A phenylalanine on a helix, with a lysine as its next-door neighbour, marked the site where a 116-residue nanobody met its target, a DNA-binding MarR family transcriptional regulator from Actinomycetes. Every structure and binding effect described here was predicted by computation, not measured.

The target sequence: MAAVSKTESPPPAAGGMAEPDPMPGSIGGLLQRAFVAITTYVERGLVQAGYDISPARAGNVMRNISPEGSTIVEIARAAGVSKQAISRQAEGLERLGYVVIETSDTDRRMRIVKPTKFGLASRYVVADLYEGIEARIEERVGTADLAAFKRVIDALQDIDAGSSRE

The starting nanobody: QLQLVESGGGLVQAGGSLRLSCTASGSVDNMGWFRQGPGKEREFVAYIDGSDGSTYYADSVKGRFTISRDNAKNTLYLQMNSLKSEDTAVYYCAAEEKGNYYNLVWGKGTRVTVSS

The two are predicted to dock like this:
């Protein structure tokens, strides 16, 4: 049995989830490689559509804002990362033109992140790309296996986040 | 295919002015100007909303740059005043094709060099 060691991704210390990639056939290794494959596919599709935005760089913000705007605190809570990280990511996206950051009229300490028209359009491109991924997977493995795979993914989220079967 | 063609770039002294133009070959909705300086990522400069004409500017250019649009000529403009060396960049026009905003189209860019 091989000793557990750190991977390129920060594996958790023993704290609940199985760990990382000195065991490339493990569920952790498989998920990491699948994530890289999916994000690579989406990045190519975004570039082809004219957008310079990466799910790996921008997903914490872009997945977690509403069209009418979200506070930095709300985004950080939803993404499970610090307010400082969200603030830096949102400022980068503002420089790229995908969001704007405004001060709340009712509380000047509150910063609200809103997608631009370009940012909203990029989210729809991402949605279409994910539909394409599912179609290709279904073609290869069939509807039943894809549905079973989604159930496994849901179960994994329950283990980690305390999510419910709502 | 929708195409965007920028013009108006050149060499200018600090404190001077330039006007950039971008002509679209077909119907466009939202349009904007972006720029990429030497060794930097491309960054947002200004946009104009296709539906109501609202404008938005990056903080670094507010008060110095003005975006405008002539619908009859299908042309976007960027008036750049009080130019600084930091404004040296290739300037790109971008536009959403009307009826297909999944297709953000970019021009090839026009170079602006601000000498001190």
């Amino acid at each position: 049995m091989a000793a557990v060691s750190k991977t390129e991704s920060p594996p958790p210390a023993a704290g609940g989830m199985a760990e990382p990639d000195p065991m490339p056939g493990s569920i952790g290794g498989l998920l990491q490689r699948a994530f890289v494959a999916i994000t690579t596919y989406v990045e190519r599709g975004l570039v082809q559509a004219g957008y310079d935005i990466s799910p790996a760089r921008a997903g914490n913000v872009m997945r977690n804002i509403s069209p009418e705007g979200s506070t930095i605190v709300e985004i950080a809570r939803a993404a499970g990362v610090s307010k400082q990280a969200i603030s830096r990511q949102a400022e980068g996206l503002e420089r790229l033109g995908y969001v704007v950051i405004e001060t709340s009229d009712t509380d000047r300490r509150m910063r609200i992140v809103k997608p631009t028209k370009f940012g909203l359009a990029s989210r729809y491109v991402v949605a279409d790309l994910y539909e394409g991924i599912e179609a290709r997977i279904e073609e290869r493995v069939g509807t039943a296996d894809l549905a079973a795979f989604k159930r496994v993914i849901d179960a994994l989220q329950d283990i980690d986040a305390g999510s419910s079967r709502e | 295919q929708l195409q965007l063609v920028e013009s108006g770039g050149g060499l200018v002294q600090a404190g001077g002015s330039l006007r950039l133009s971008c002509t679209a070959s077909g119907s466009v909705d939202n349009m904007g100007w972006f720029r990429q300086g030497p060794g930097k990522e491309r960054e947002f400069v200004a946009y104009i909303d296709g539906s109501d004409g609202s404008t938005y500017y990056a903080d670094s250019v507010k008060g110095r740059f003005t975006i405008s649009r002539d619908n009859a000529k299908n042309t976007l403009y960027l008036q750049m005043n009080s130019l600084k060396s930091e404004d040296t960049a290739v300037y790109y026009c971008a536009a959403e094709e009307k009826g297909n905003y999944y297709n953000l189209v970019w021009g090839k860019g026009t170079r602006v060099t601000v000498s001190s």

Residues are numbered sequentially along each chain, not by an antibody scheme. At the start, that phenylalanine, target F118, was surrounded by binder F34, Y47, E96 and L104, while the lysine, target K117, formed a salt bridge with binder D49. Each round edited the current lead, meaning the best design up to that point.

Round 1 made the edit E96L, and the prediction placed it far above the starting design. The binder's glutamate had rested against target F118, whereas leucine packed on both F118 and A121. Binder Y101 also gained a hydrogen bond to target D128. Burying a carboxylate beside an aromatic ring is costly, so a nonpolar side chain probably suited this patch better. The variant became the current lead.

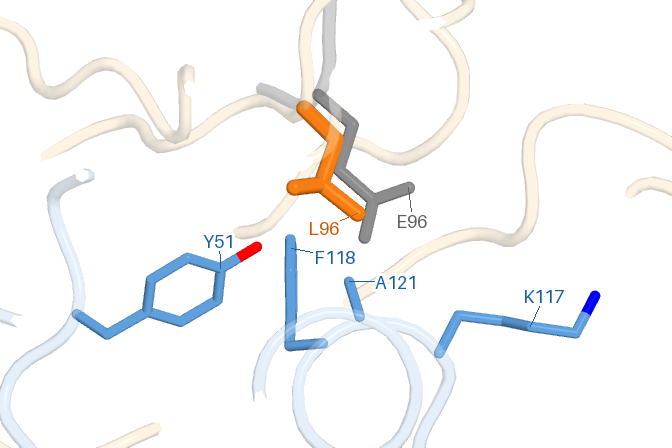
Binder edit E96L with target Y51, K117, F118 and A121, showing the old side chain in gray, the new one in orange and target residues in blue. In every panel, a dashed line is a polar contact in that particular model; the discussion ignores those that don't recur across predictions.

In round 2, the variant with D49T and L104H behaved in the model as a severely compromised binder. The aspartate had paired with target K117, and the leucine had lain against target G50, Y51 and F118. The variant could not be placed reliably, so its contacts were unknown and neither edit could be singled out. Both were dropped.

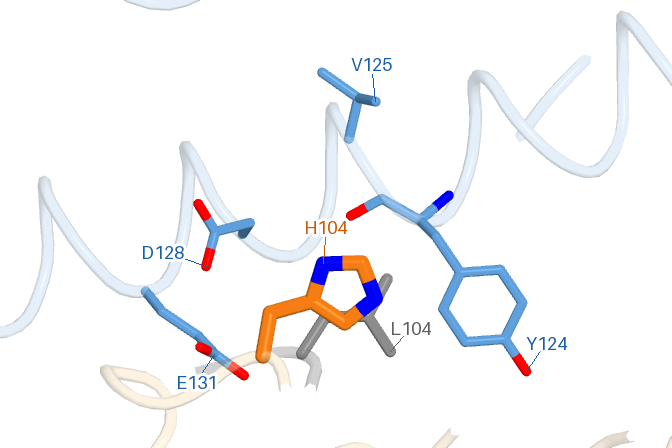
Binder edit L104H, with the old binder laid onto the new pose, beside target Y124, V125, D128 and E131.

Round 3 brought Y102F, which left predicted binding about as it was. Removing the binder's hydroxyl cost a hydrogen bond to target D128, but the ring still met target V125 and D128. That bond apparently added little, and the current lead kept its tyrosine.

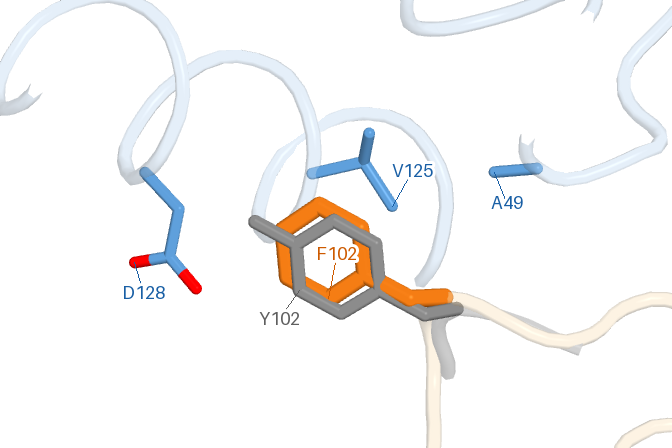
Binder edit Y102F with target A49, V125 and D128.

Round 4 combined Y47E and L104F, and computed affinity decreased relative to the current lead. Binder E47 lost the tyrosine's contact with target T116 and put a charge beside F118. Binder F104 kept the same partners as leucine, though with a bulkier, stiffer side chain. Either the charge or the bulk could have been responsible, and neither edit was kept.

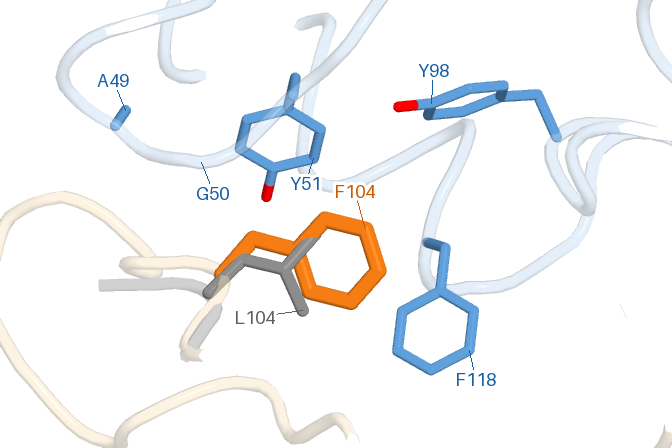
Binder edit L104F with target A49, G50, Y51, Y98 and F118.

For round 5, the calculations indicated that Y101L with Y102G was roughly neutral toward complex formation. Both binder tyrosines gave up their hydrogen bonds to target D128 and their packing on V125. Binder L101 still touched target Y124, and a backbone hydrogen bond to target Y51 passed from binder position 101 to 102. The contacts did not explain why so much could be lost so cheaply. The current lead stayed.

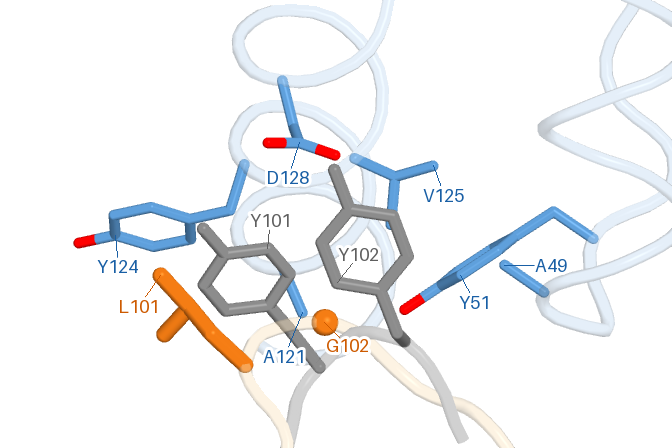
Binder edits Y101L and Y102G with target A49, Y51, A121, Y124, V125 and D128.

In round 6, the variant carrying N30T and S51D showed better predicted binding. Binder S51 had only grazed target K117, but aspartate formed a salt bridge with it, joining binder D49. Threonine at position 30 lay against target K117 and F118, as asparagine had. The added charge pair or threonine's less polar surface might have helped, and both edits entered the current lead.

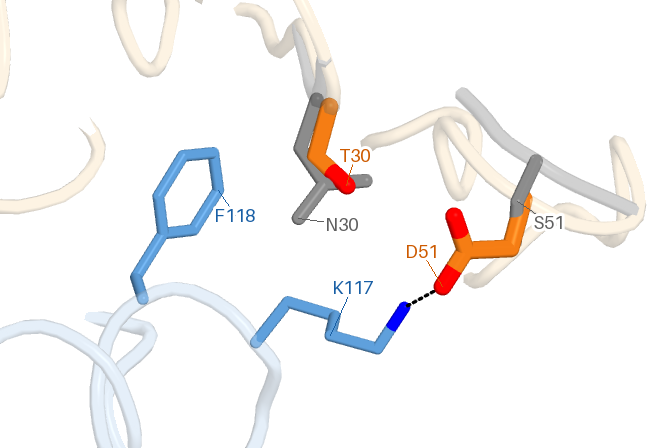
Binder edits N30T and S51D with target K117 and F118.

Round 7 tried L104S, which the model placed below the current lead. Serine kept the backbone hydrogen bond with target A49 and added a bond to the backbone of target G50, but it lost leucine's packing on G50 and F118. A new polar contact evidently did not repay the missing nonpolar surface, so leucine stayed.

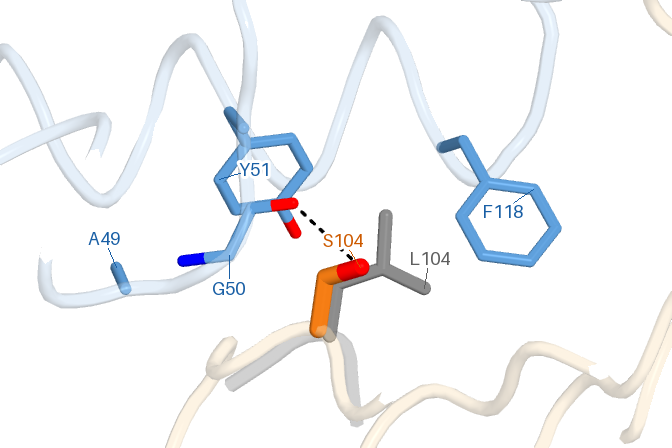
Binder edit L104S with target A49, G50, Y51 and F118.

In round 8, the variant with D51S and N103Y was predicted to behave much like the current lead. Binder position 51 traded its salt bridge with target K117 for a hydrogen bond, while binder Y103 settled against target A49, which asparagine had hardly reached. The two effects were either small or offsetting, and neither edit was carried forward.

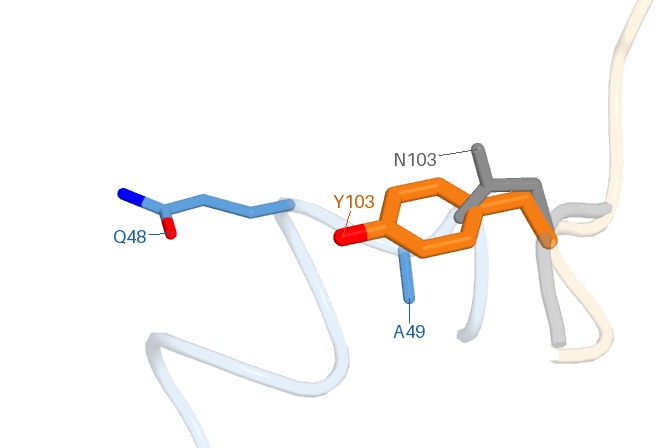
Binder edit N103Y with target Q48 and A49.

Round 9 paired D49S with N103F and left modelled binding essentially unchanged. Binder S49 lost the salt bridge and scarcely reached target K117, while binder F103 leaned on target A49. Binder D51 may have been partner enough for the lysine, or the new ring may have compensated. The current lead was retained.

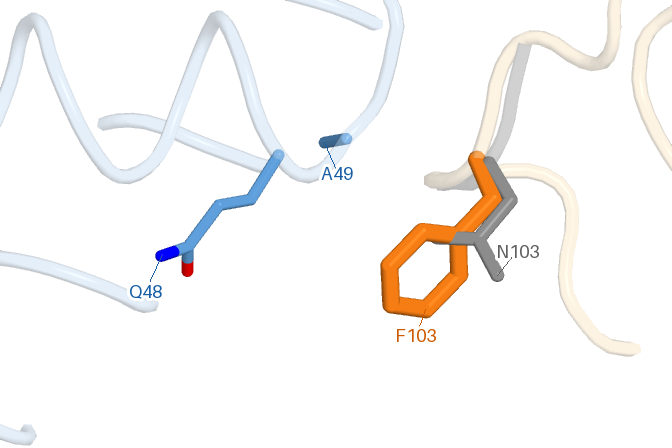
Binder edit N103F with target Q48 and A49.

Round 10 introduced D49T and L96E, and predicted affinity fell far below that of the current lead. Binder T49 touched target K117 without a salt bridge. Binder E96 lost leucine's contacts with target K117 and A121 and returned a charge to the side of F118. Since this reversed round 1, L96E was the likelier cause, although D49T could have contributed. Both were discarded.

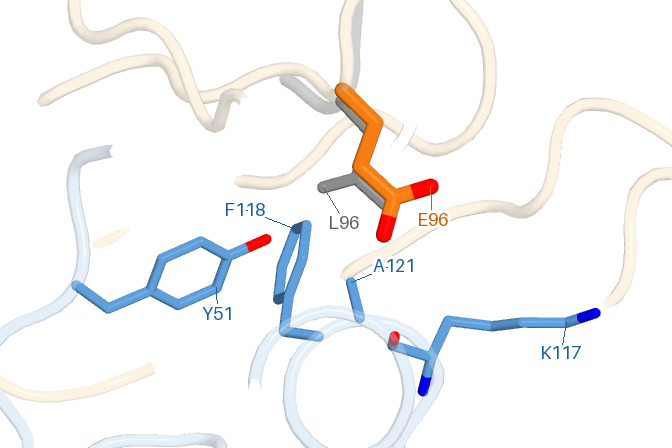
Binder edit L96E with target Y51, K117, F118 and A121.

For round 11, the calculations indicated that Y47A with Y102P favored complex formation. Binder A47 let go of target T116 but still touched F118. Binder P102 kept the backbone hydrogen bond to target Y51 and the packing on Y124 and V125, exchanging D128 for A121, while binder Y101 gained packing on target V125 and D128. Proline may have stiffened the loop in a useful shape, but its effect was not separated from alanine's. Both edits joined the current lead.

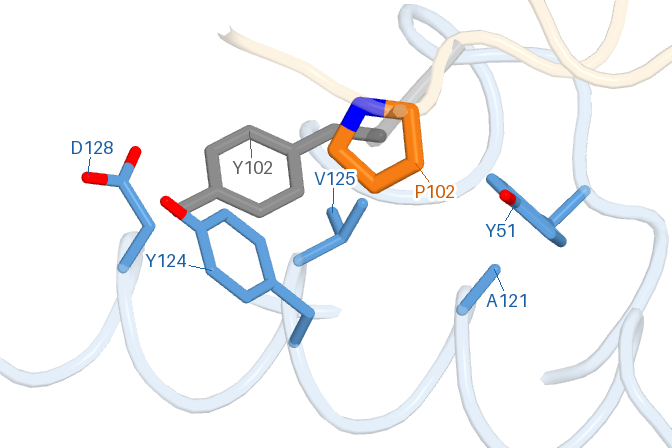
Binder edit Y102P with target Y51, A121, Y124, V125 and D128.

In round 12, the variant with N100D and P102G behaved computationally as a compromised binder. Binder position 100 lost its faint contact with target Y124. Glycine preserved the bond to target Y51 but none of proline's packing, and neighbouring binder Y101 lost packing too. Glycine had been tolerated in place of tyrosine in round 5, so the cost may have reflected something particular to proline, or the new charge at position 100. The pair was rejected.

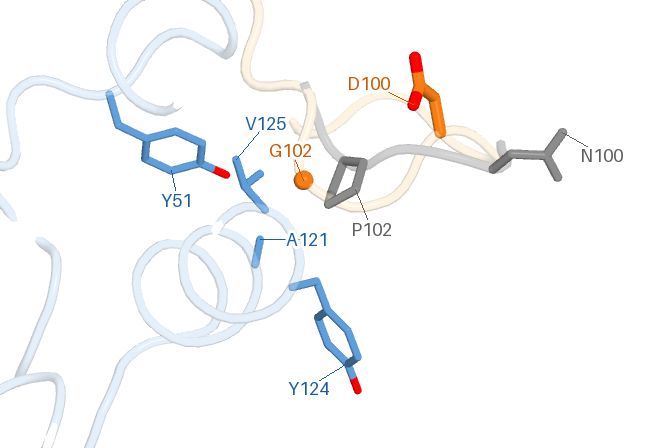
Binder edits P102G and N100D with target Y51, A121, Y124 and V125.

Round 13 tested L104K, and the prediction ranked it below the current lead. Lysine kept the backbone bond with target A49 and still lay against G50, Y51 and F118, although binder A47 lost touch with F118. With the partners of position 104 unchanged, the likely penalty was a charge in largely nonpolar surroundings. Leucine was kept.

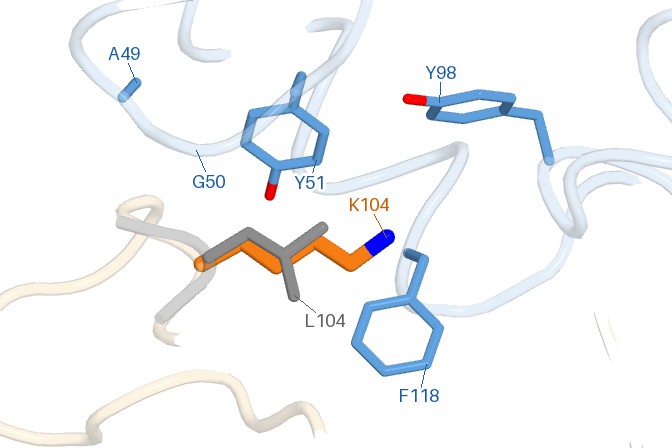
Binder edit L104K with target A49, G50, Y51, Y98 and F118.

In round 14, the D51N variant showed about the same predicted binding as the current lead. The binder's asparagine only brushed target K117, where aspartate had made a salt bridge. This single edit suggested that the bridge was dispensable with binder D49 present, and hinted that N30T had mattered in round 6. It was not adopted.

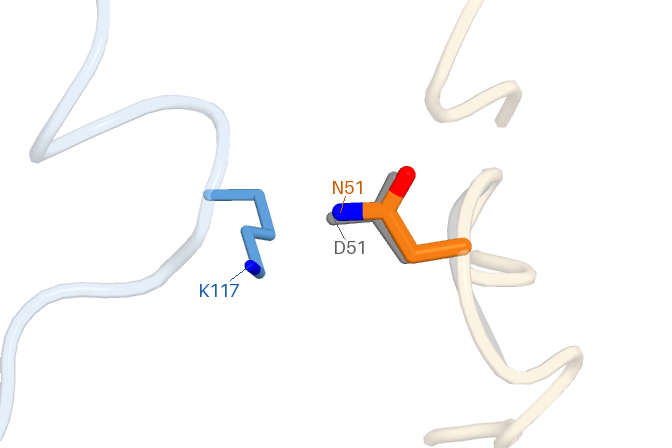
Binder edit D51N with target K117.

Round 15 made D51M and Y101F, which together left expected binding much as it was. Binder M51 had no lasting contact with the target. Binder F101 lost the hydrogen bond to target D128 but kept its packing on V125 and D128 and added Y124. Once more, these polar contacts seemed to count for little, and the current lead stood.

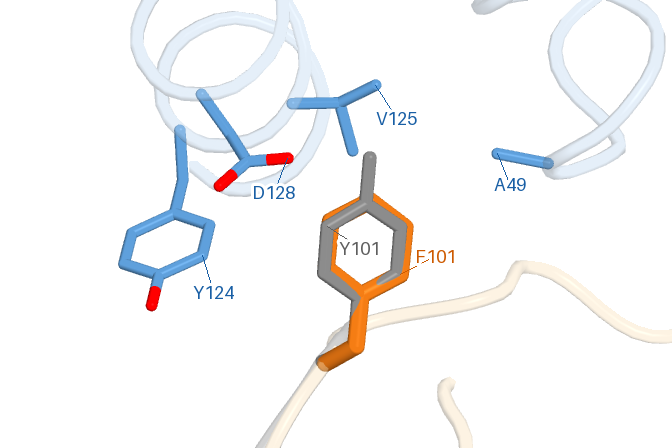
Binder edit Y101F with target A49, Y124, V125 and D128.

Round 16 tried N100S, and computed affinity roughly matched the current lead. Asparagine and serine alike only skimmed target Y124, so there was probably little to gain or lose in this exchange. The edit was left out.

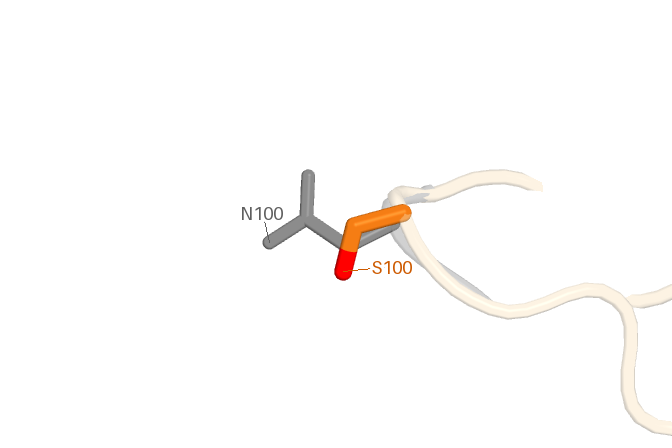
Binder edit N100S, with no target residue close enough to be drawn.

The best design overall was the lead from round 11, which carried N30T, Y47A, S51D, E96L and Y102P. It was predicted to bind far better than the start, with a confidently modelled interface.

Its sequence: QLQLVESGGGLVQAGGSLRLSCTASGSVDTMGWFRQGPGKEREFVAAIDGDDGSTYYADSVKGRFTISRDNAKNTLYLQMNSLKSEDTAVYYCAALEKGNYPNLVWGKGTRVTVSS

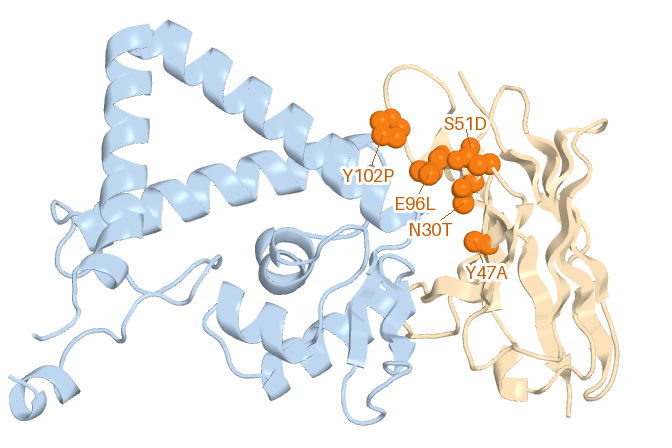
The whole final complex, with the target in pale blue, the binder in pale orange and the side chains that differ from the start as orange spheres.

Above all, the predictions favored a nonpolar surround for target F118. Leucine at binder position 96 gave the clearest gain, and leucine at 104, whose backbone bonded to target A49, outperformed both serine and lysine. Binder T30, F34 and A47 completed that surround, with no large ring needed at 47. Against target A121, Y124 and V125, the favored design placed proline at binder position 102, with a backbone hydrogen bond to target Y51 and an aromatic neighbour at 101.

Target K117 had an acidic partner at binder position 49 or 51 in every variant that held its ground, but two did not appear necessary. Hydrogen bonds to target D128 and aromatic rings at binder position 103 brought no evident benefit. The predictions argued for avoiding glutamate at 96 and a small polar or charged side chain at 104. They also counselled caution with binder E47, T49, D100, H104 and F104, each seen only in paired edits that fared worse.